The binder, a nanobody, covers a two-part patch on Rof, a transcriptional antiterminator from Gammaproteobacteria. One part is a helix with an acidic and a greasy side. The other is a neighbouring strand near the end of the chain, rich in positive charge. Everything described here, structures and outcomes alike, comes from computer models, and no experiment has yet checked any of it.

Target, Rof: MSSNDYQPISCDLHSEYELLAMHRKPVTVQYLDDQGAEQHFQGIIKDLVTRDGAEYMQLEGEDGTLEVRLDRIERVRKH

Starting nanobody: QVQLQESGGGLVQPGGSLRLSCAASGRDDNIYLEGWFRQAPGKGREFVASITSLLGSTDYTDSVKGRFTISRDNAKNTMYLQMNNLKPEDTATYYCARDDWLSRSGYFSEDAHWGQGTQVTVSS

Backbone model:
């Protein structure tokens, strides 16, 4: 049921994320982890990928990499 | 520092039109969301319209769809709200806002910057 609980984001928001990825500028992503706790990650968006019926943002930063489901992202800011 | 100044409010008869402007001063290229809220006496501040900086995607509260149009002039660093077919229920103080965050919900964050407001009164 895990792939069935994914709630797609709007096409407009997805397009905004695609443009942020194309800009290749550092962003801060605020997201909820598996326990529902708020987390932040700073990095460059490397790709948006679809896998097993869900969509993910892949980021690379100084502290490593992050892959986060798009429906777990609460907000994004460019630096 | 971003500072916001609204203008264009006034008194207008029902069915009339006004164009509100929100001029921003200061240099800030991190803005993702701009918009308008309004507050009638004795009520909370309500969302009216928003526009994103990258795609120019717009959103409107239902009561203004088809009557209000949000737009932006990047060269002037100014956002507009064209209000047509105004009704008495549109009477309120209108506030502009800018937010550095692109939120999943489309709502403005606690970190948004706000203007001081401009009065719109629709009355015969």

Residues are numbered sequentially along each chain, not by an antibody scheme. On the target, the helix offers Asp12, Leu13, Ser15, Glu16, Leu19 and Leu20, and the strand offers Glu74, Arg75, Val76, Arg77 and Lys78.

In the starting model, the binder's first loop (CDR1) reaches Lys78 through Asp29 and Tyr32. Its second (CDR2) lays Leu54 and Leu55 against the helix, where Thr52 hydrogen-bonds to Glu16. Its long third loop (CDR3) runs along the strand, with Trp101, Leu102 and Arg104 in contact and Asp111 in a salt bridge with Arg75. This design is the first reference. A variant replaces it only if it is predicted to bind more strongly.

## Trp101Gln

Q: Rank Trp101Gln against the reference: which binds Rof more strongly?

A: The reference, by a large predicted margin. Its Trp101, in CDR3, lies against the target's Thr28, Arg75, Val76 and Arg77. The model can't place Gln101 reliably, so its new contacts are unknown. A likely reason is that glutamine, smaller and polar, can't replace the broad aromatic surface.

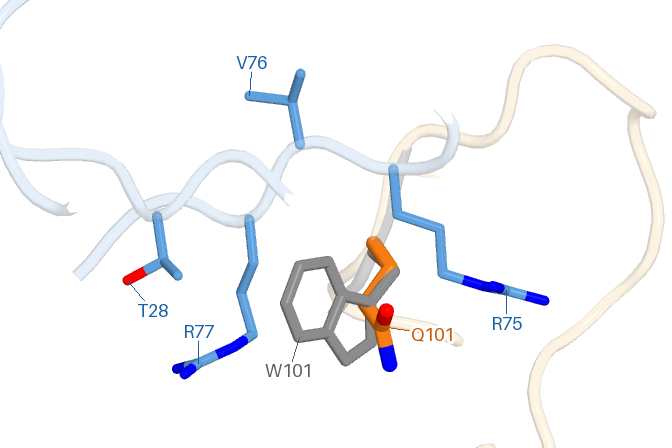
Trp101Gln, with the old side chain in gray, the new one in orange and the target's Thr28, Arg75, Val76 and Arg77 in blue. In every panel, a dashed line is a polar contact in that particular model; the text goes by what most predictions agree on, which may be fewer bonds.

## Trp101Leu + Leu102Tyr

Q: True or false: the Trp101Leu + Leu102Tyr variant would outperform the reference in binding Rof.

A: False; the two are predicted to tie. The whole pose shifts. Leu101 touches Glu74 and Arg75, while Tyr102 keeps Leu13 and hydrogen-bonds to Glu16. The binder's Tyr32 loses its packing on Leu20, Arg77 and Lys78, but Asp29 and Ile31 pick up contacts with Arg77 and Tyr17. Gains and losses may roughly cancel. The reference stays.

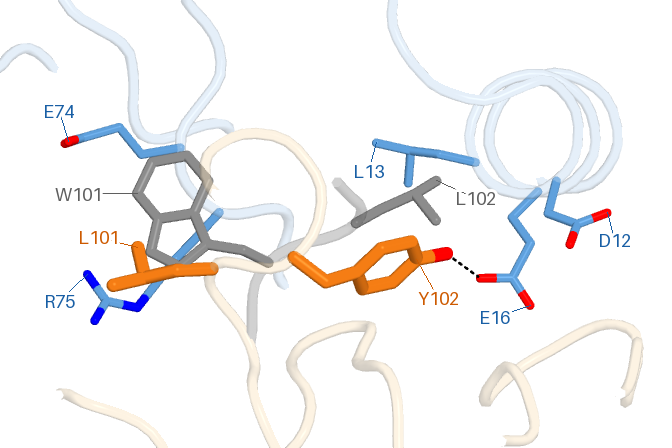
Trp101Leu + Leu102Tyr, with the old binder laid onto the new pose, near the target's Asp12, Leu13, Glu16, Glu74 and Arg75.

## Leu102Lys + Arg104Leu

Q: Does the Leu102Lys + Arg104Leu variant enhance binding of the nanobody to Rof?

A: No, it is predicted to reduce binding. In the reference, Leu102 packs on Leu13, Glu16 and Tyr17, and Arg104 on Leu13, Asp71, Ile73 and Glu74. Each also pairs backbone to backbone with the strand. In the shifted pose, Lys102 and Leu104 make only marginal contact. One plausible factor is charge: the swaps put a positive group near Arg75 and remove one from beside Asp71 and Glu74.

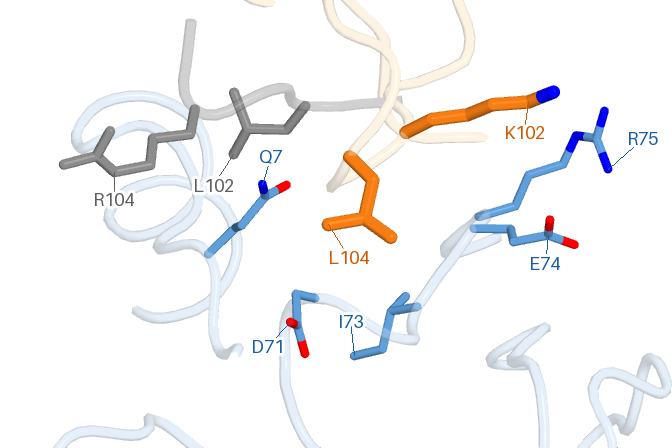
Leu102Lys + Arg104Leu, with the old binder laid onto the new pose, near the target's Gln7, Asp71, Ile73, Glu74 and Arg75.

## Ile31Phe + Asp100Gly

Q: Should Ile31Phe + Asp100Gly be avoided?

A: No, the pair is predicted to boost binding, and both swaps carry forward into a new reference. Ile31, in CDR1, had no steady contact, whereas Phe31 hydrogen-bonds to Lys78 through its backbone. In CDR3, Asp100 packed on Arg77 and Gly100 only grazes it. The salt bridge to Arg75 passes from the binder's Asp111 to its Glu110. The contacts don't show which swap matters more.

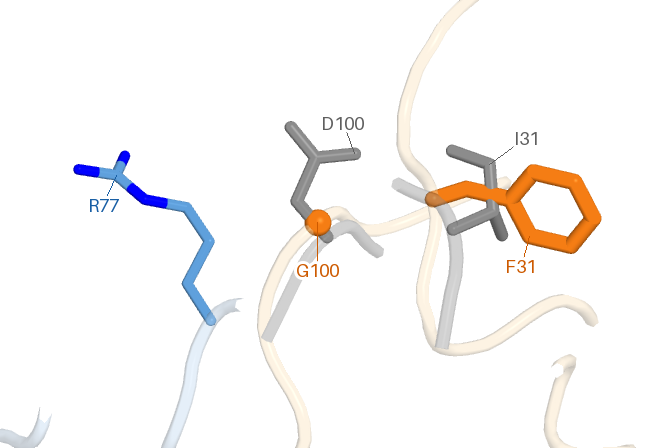
Ile31Phe + Asp100Gly, near the target's Arg77.

## Leu54Phe + Trp101Pro

Q: Can Leu54Phe + Trp101Pro be regarded as beneficial for engagement of Rof?

A: No, it is predicted to be strongly detrimental. In the reference, Leu54 sits in CDR2 against Leu19, Leu20 and Lys78, while Trp101 covers its usual stretch of strand. Neither replacement gets a trustworthy position in the model. Proline lacks tryptophan's large aromatic surface, which may contribute, but the two swaps can't be separated.

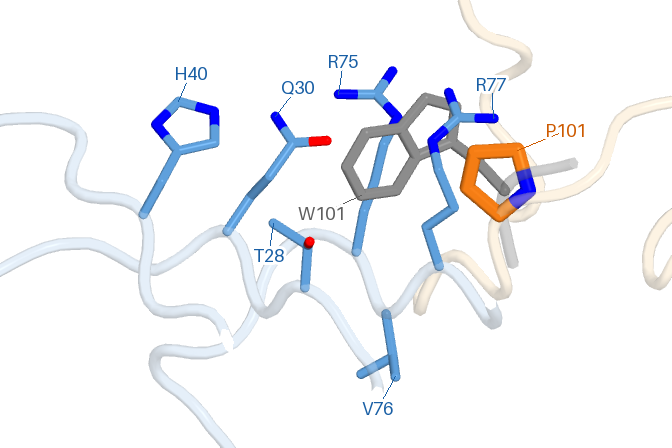
Trp101Pro, near the target's Thr28, Gln30, His40, Arg75, Val76 and Arg77.

## Gly100Asp + Leu102Val

Q: For binding to Rof, is the Gly100Asp + Leu102Val variant an upgrade or a downgrade?

A: A large downgrade, by prediction. Asp100 packs on Arg77 again, and Asp111 takes the salt bridge to Arg75 back from Glu110. Val102 keeps its backbone pairing with Val76 and its contact with Glu16, and gains Tyr17, but loses Leu13. Valine's smaller side chain may fill that greasy spot less well.

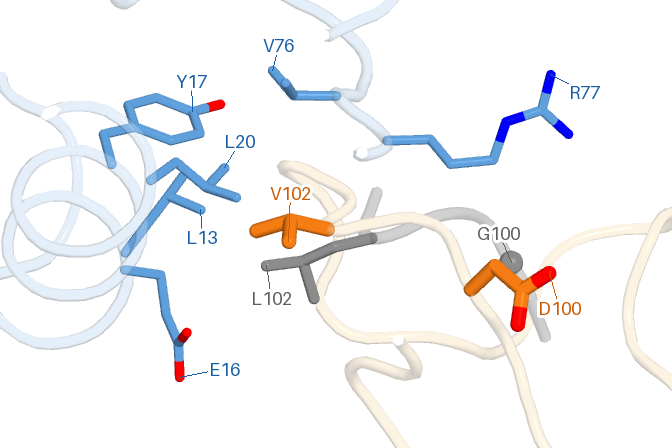
Gly100Asp + Leu102Val, near the target's Leu13, Glu16, Tyr17, Leu20, Val76 and Arg77.

## Gly100Ala + Leu102Ile

Q: Rank Gly100Ala + Leu102Ile against the reference: which binds Rof more strongly?

A: The reference is predicted to bind more strongly. Ala100 gains packing on Arg77, but Ile102 keeps only its backbone pairing with Val76, losing Leu13 and Glu16. Isoleucine is as greasy as leucine but branches differently, so shape may matter here. With two swaps made together, that remains a guess.

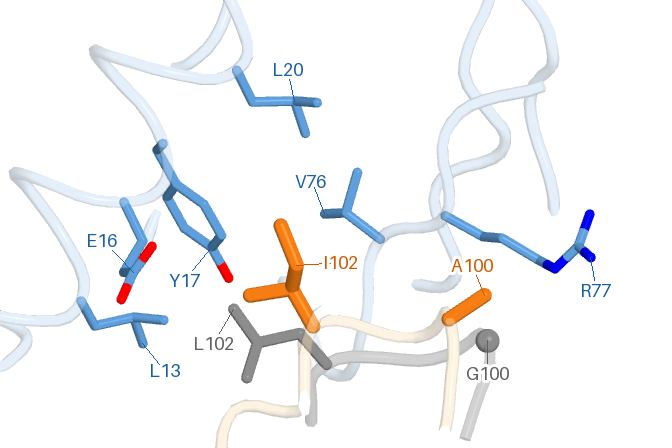
Gly100Ala + Leu102Ile, near the target's Leu13, Glu16, Tyr17, Leu20, Val76 and Arg77.

## Leu55Phe + Leu102Asp

Q: True or false: the Leu55Phe + Leu102Asp variant would outperform the reference in binding Rof.

A: False; it is predicted to underperform badly. Leu55, in CDR2, packs on Ser15, Glu16 and Leu19, and Leu102 on Leu13 and Glu16. The model settles on no dependable placement for either new residue. Asp102 would bring a negative charge close to Glu16, a likely handicap, though Phe55 may share the blame.

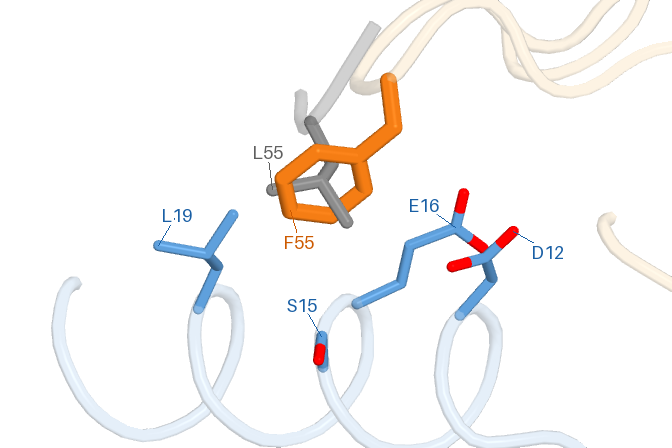
Leu55Phe, near the target's Asp12, Ser15, Glu16 and Leu19.

## Leu102Tyr + Glu110Asn

Q: Does the Leu102Tyr + Glu110Asn variant enhance binding of the nanobody to Rof?

A: No, it is predicted to reduce binding sharply. In the reference, Glu110 holds a salt bridge with Arg75. Asparagine carries no charge and can't form one, which plausibly hurts. The positions of Tyr102 and Asn110 are too uncertain to read, so the share owed to each swap is unknown.

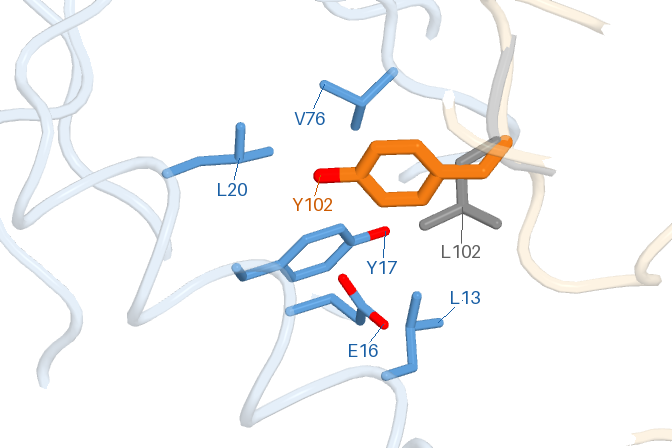
Leu102Tyr, near the target's Leu13, Glu16, Tyr17, Leu20 and Val76.

## Leu102Val

Q: Should Leu102Val be avoided?

A: Yes, binding is predicted to drop. This variant tests valine alone. Val102 still pairs with Val76 through its backbone and touches Glu16 and Tyr17, but the Leu13 contact goes. Elsewhere, the binder's Ser57 lets go of Asp12. The smaller side chain probably fills the space beside Leu13 less well.

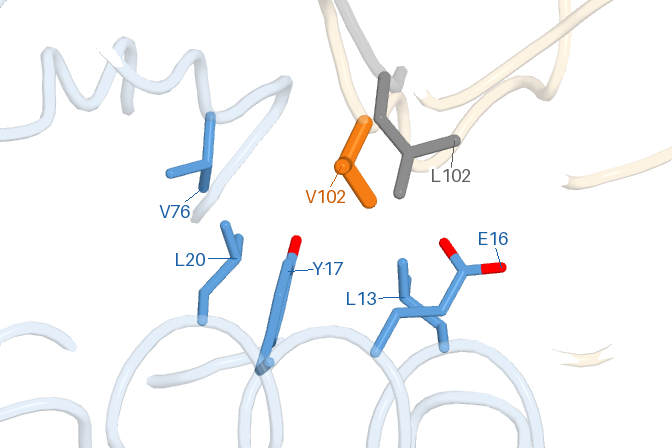
Leu102Val, near the target's Leu13, Glu16, Tyr17, Leu20 and Val76.

## Phe31Leu + Gly100Glu

Q: Can Phe31Leu + Gly100Glu be regarded as beneficial for engagement of Rof?

A: No, it is predicted to be detrimental. Glu100 forms a salt bridge with Arg77, as opposite charges can, but Glu110 loses its own with Arg75. Leu31 has no steady contact, so the backbone hydrogen bond to Lys78 goes too. The new charge pair seems to replace an old one rather than add to it.

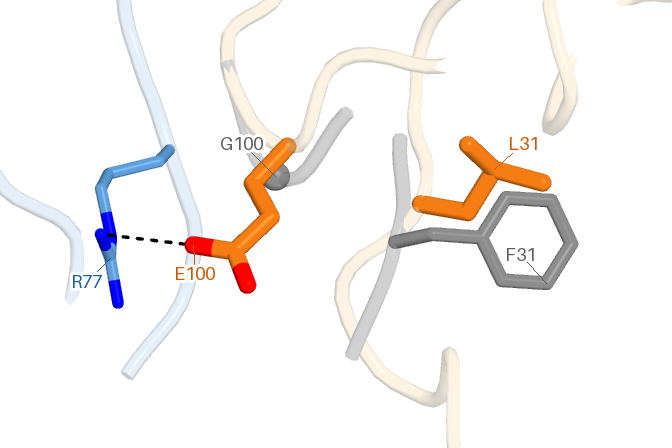
Phe31Leu + Gly100Glu, near the target's Arg77.

## Phe31Arg + Ser57Tyr

Q: For binding to Rof, is the Phe31Arg + Ser57Tyr variant an upgrade or a downgrade?

A: A large downgrade, by prediction. Tyr57, in CDR2, spreads over Asp12, Ser15 and Glu16, where Ser57 touched only Asp12. Arg31, however, loses the hydrogen bond to Lys78. Bringing a positive side chain near that lysine is a plausible problem, though the variant doesn't isolate it.

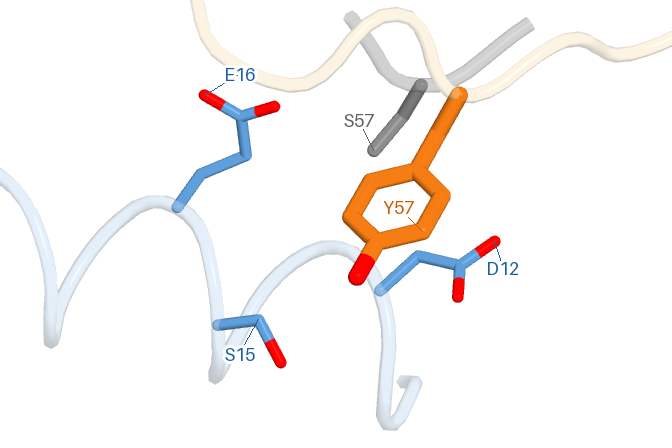
Ser57Tyr, near the target's Asp12, Ser15 and Glu16.

## Leu55Lys + Gly56Asn

Q: Rank Leu55Lys + Gly56Asn against the reference: which binds Rof more strongly?

A: The reference is predicted to bind more strongly. On paper, Lys55 looks good: it keeps Leu55's packing on Ser15, Glu16 and Leu19, and adds a salt bridge with Asp12 and a backbone hydrogen bond to Glu16. Asn56 brushes Glu16 much as Gly56 did. The contacts don't explain the loss.

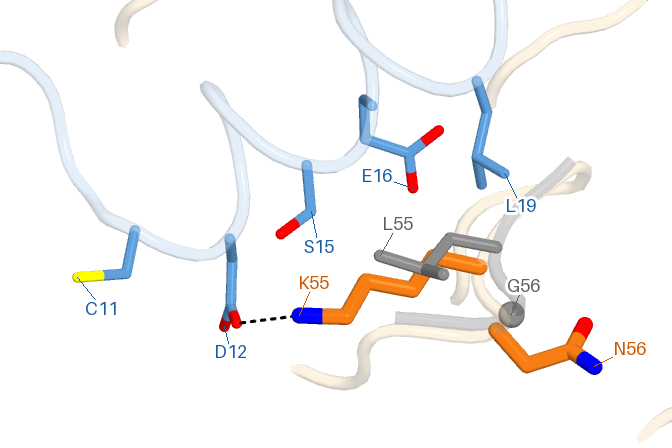
Leu55Lys + Gly56Asn, near the target's Cys11, Asp12, Ser15, Glu16 and Leu19.

## Ser53Gly

Q: True or false: the Ser53Gly variant would outperform the reference in binding Rof.

A: False; it is predicted to fall far short. Ser53, in CDR2, makes only slight contact with Lys78, and Gly53 makes none that lasts. So small a change at the interface doesn't account for so large a drop, and the cause stays open.

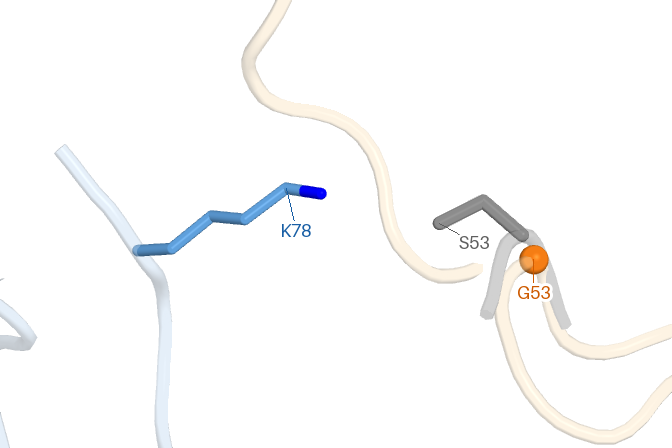
Ser53Gly, near the target's Lys78.

## Ser57Thr

Q: Does the Ser57Thr variant enhance binding of the nanobody to Rof?

A: No, binding is predicted to be essentially unaltered, so the reference keeps Ser57. Thr57 still packs on Asp12 and adds a hydrogen bond to Glu16. That extra bond seems to bring little by itself.

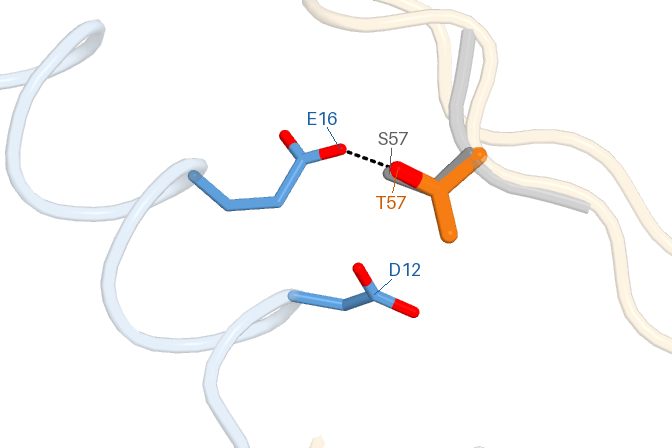
Ser57Thr, near the target's Asp12 and Glu16.

## Ser57Asn

Q: Should Ser57Asn be avoided?

A: No, it is predicted to boost binding, and Asn57 joins Phe31 and Gly100 in the new reference. Like Thr57, Asn57 packs on Asp12 and hydrogen-bonds to Glu16. Unlike Thr57, it also hydrogen-bonds to the backbone of Asp12. That second polar contact is the likeliest source of the gain.

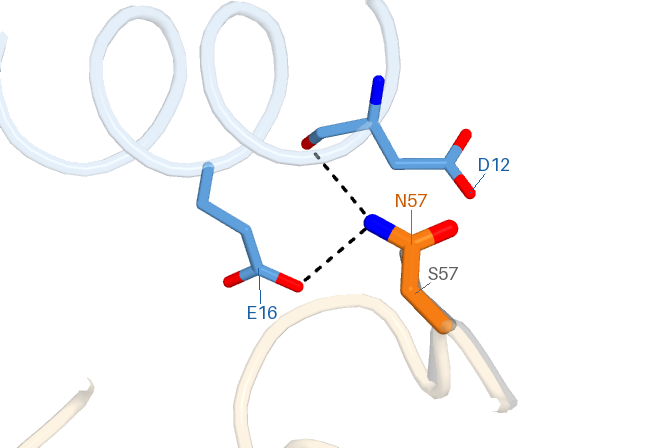
Ser57Asn, near the target's Asp12 and Glu16.

## Trp101Gln + Ser103Leu

Q: Can Trp101Gln + Ser103Leu be regarded as beneficial for engagement of Rof?

A: No, it is predicted to be strongly detrimental. This time Gln101 has a readable position, hydrogen-bonding to Arg75 and packing on Arg77, and Leu103 packs on Arg75. But contact with Thr28 and Val76 is gone, and so are Tyr32's hydrogen bond to Glu16 and Asn57's to the Asp12 backbone. Polar glutamine again seems a poor stand-in for a large aromatic.

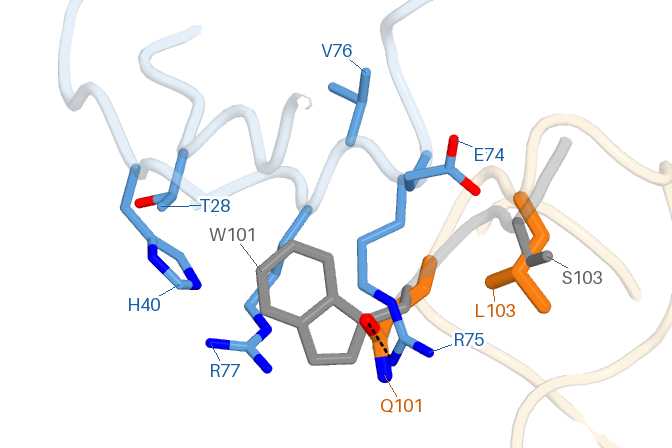
Trp101Gln + Ser103Leu, near the target's Thr28, His40, Glu74, Arg75, Val76 and Arg77.

## Gly56Tyr + Ser105Thr

Q: For binding to Rof, is the Gly56Tyr + Ser105Thr variant an upgrade or a downgrade?

A: An upgrade, by prediction, and both swaps enter the reference. The contacts offer no reason: Tyr56 only skims Glu16, as Gly56 did, and residue 105, in CDR3, has no steady contact before or after. Nor can the gain be assigned to one swap.

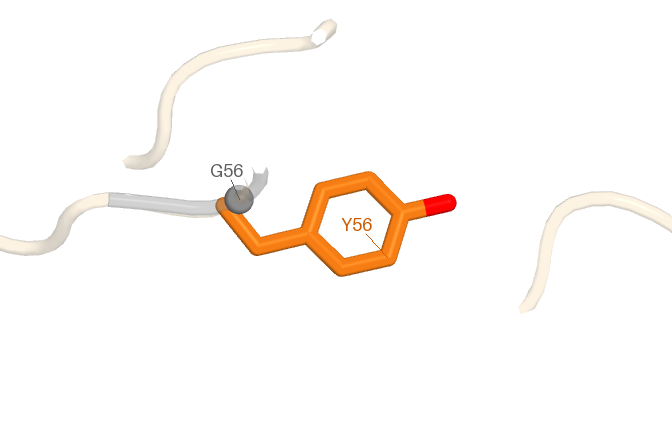
Gly56Tyr, with no target residue close enough to be drawn.

## Leu102Val on the updated reference

Q: Rank Leu102Val against the current reference: which binds Rof more strongly?

A: The reference, by a large predicted margin. Val102 keeps its backbone pairing with Val76 and touches Tyr17 and Leu20, but loses Leu13 and Glu16. Hydrogen bonds from the binder's Asn30 to Lys78 and Tyr32 to Glu16 vanish as well. As before, valine's smaller size is the likely weakness.

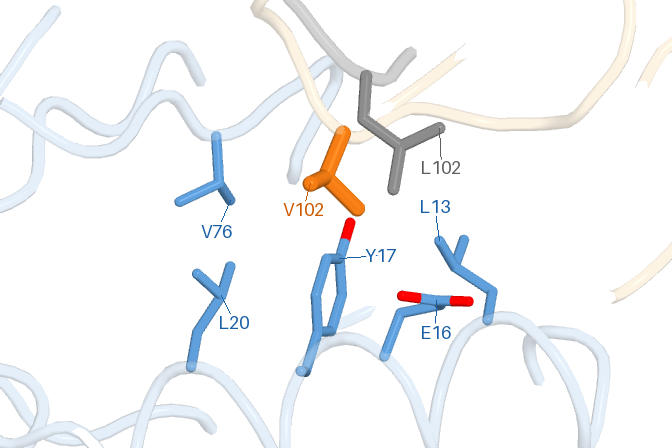
Leu102Val on the updated reference, near the target's Leu13, Glu16, Tyr17, Leu20 and Val76.

## The final design

The last reference is therefore the overall best. It carries Ile31Phe, Gly56Tyr, Ser57Asn, Asp100Gly and Ser105Thr, and is predicted to bind far more strongly than the starting nanobody.

Final nanobody: QVQLQESGGGLVQPGGSLRLSCAASGRDDNFYLEGWFRQAPGKGREFVASITSLLYNTDYTDSVKGRFTISRDNAKNTMYLQMNNLKPEDTATYYCARDGWLSRTGYFSEDAHWGQGTQVTVSS

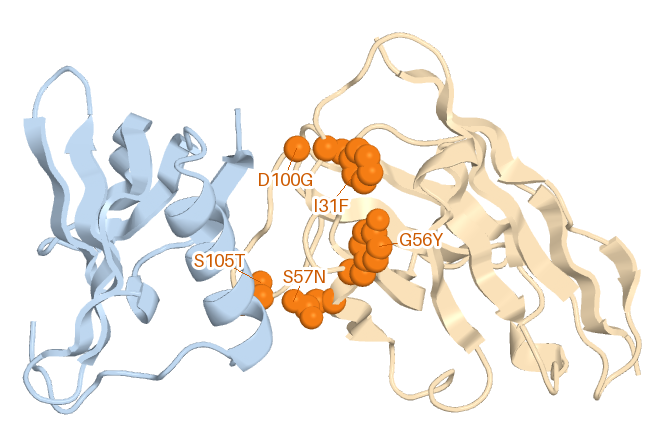
The whole final complex, with Rof in pale blue, the nanobody in pale orange and the side chains that differ from the start as orange spheres.

## What this target wants from a binder

The predictions favor a large aromatic at 101, lying along Thr28, Arg75, Val76 and Arg77. Glutamine does badly there both times, and proline does badly alongside another swap. Leucine only ties, in a shifted pose with Tyr102. Position 102 favors leucine, which reaches Leu13 and Glu16. Valine alone loses twice, and no other replacement tried there, always with a partner swap, beats the reference.

Against the helix, the predictions favor greasy side chains at 54 and 55, though their replacements were never tested alone. Position 57 favors a small polar side chain that can reach both Glu16 and the backbone of Asp12: asparagine gains where threonine ties. Serine is worth keeping at 53, for reasons the contacts don't reveal.

Facing the positive strand, a negative residue at 110 suits Arg75, and a positive one at 104 suits Asp71 and Glu74, but both ideas rest on paired swaps. Phenylalanine at 31 and glycine at 100 arrived together, and replacements at either did worse, always in company. Adding contacts or charges isn't enough by itself: Lys55 and Glu100 each form a new salt bridge in variants predicted to bind less strongly.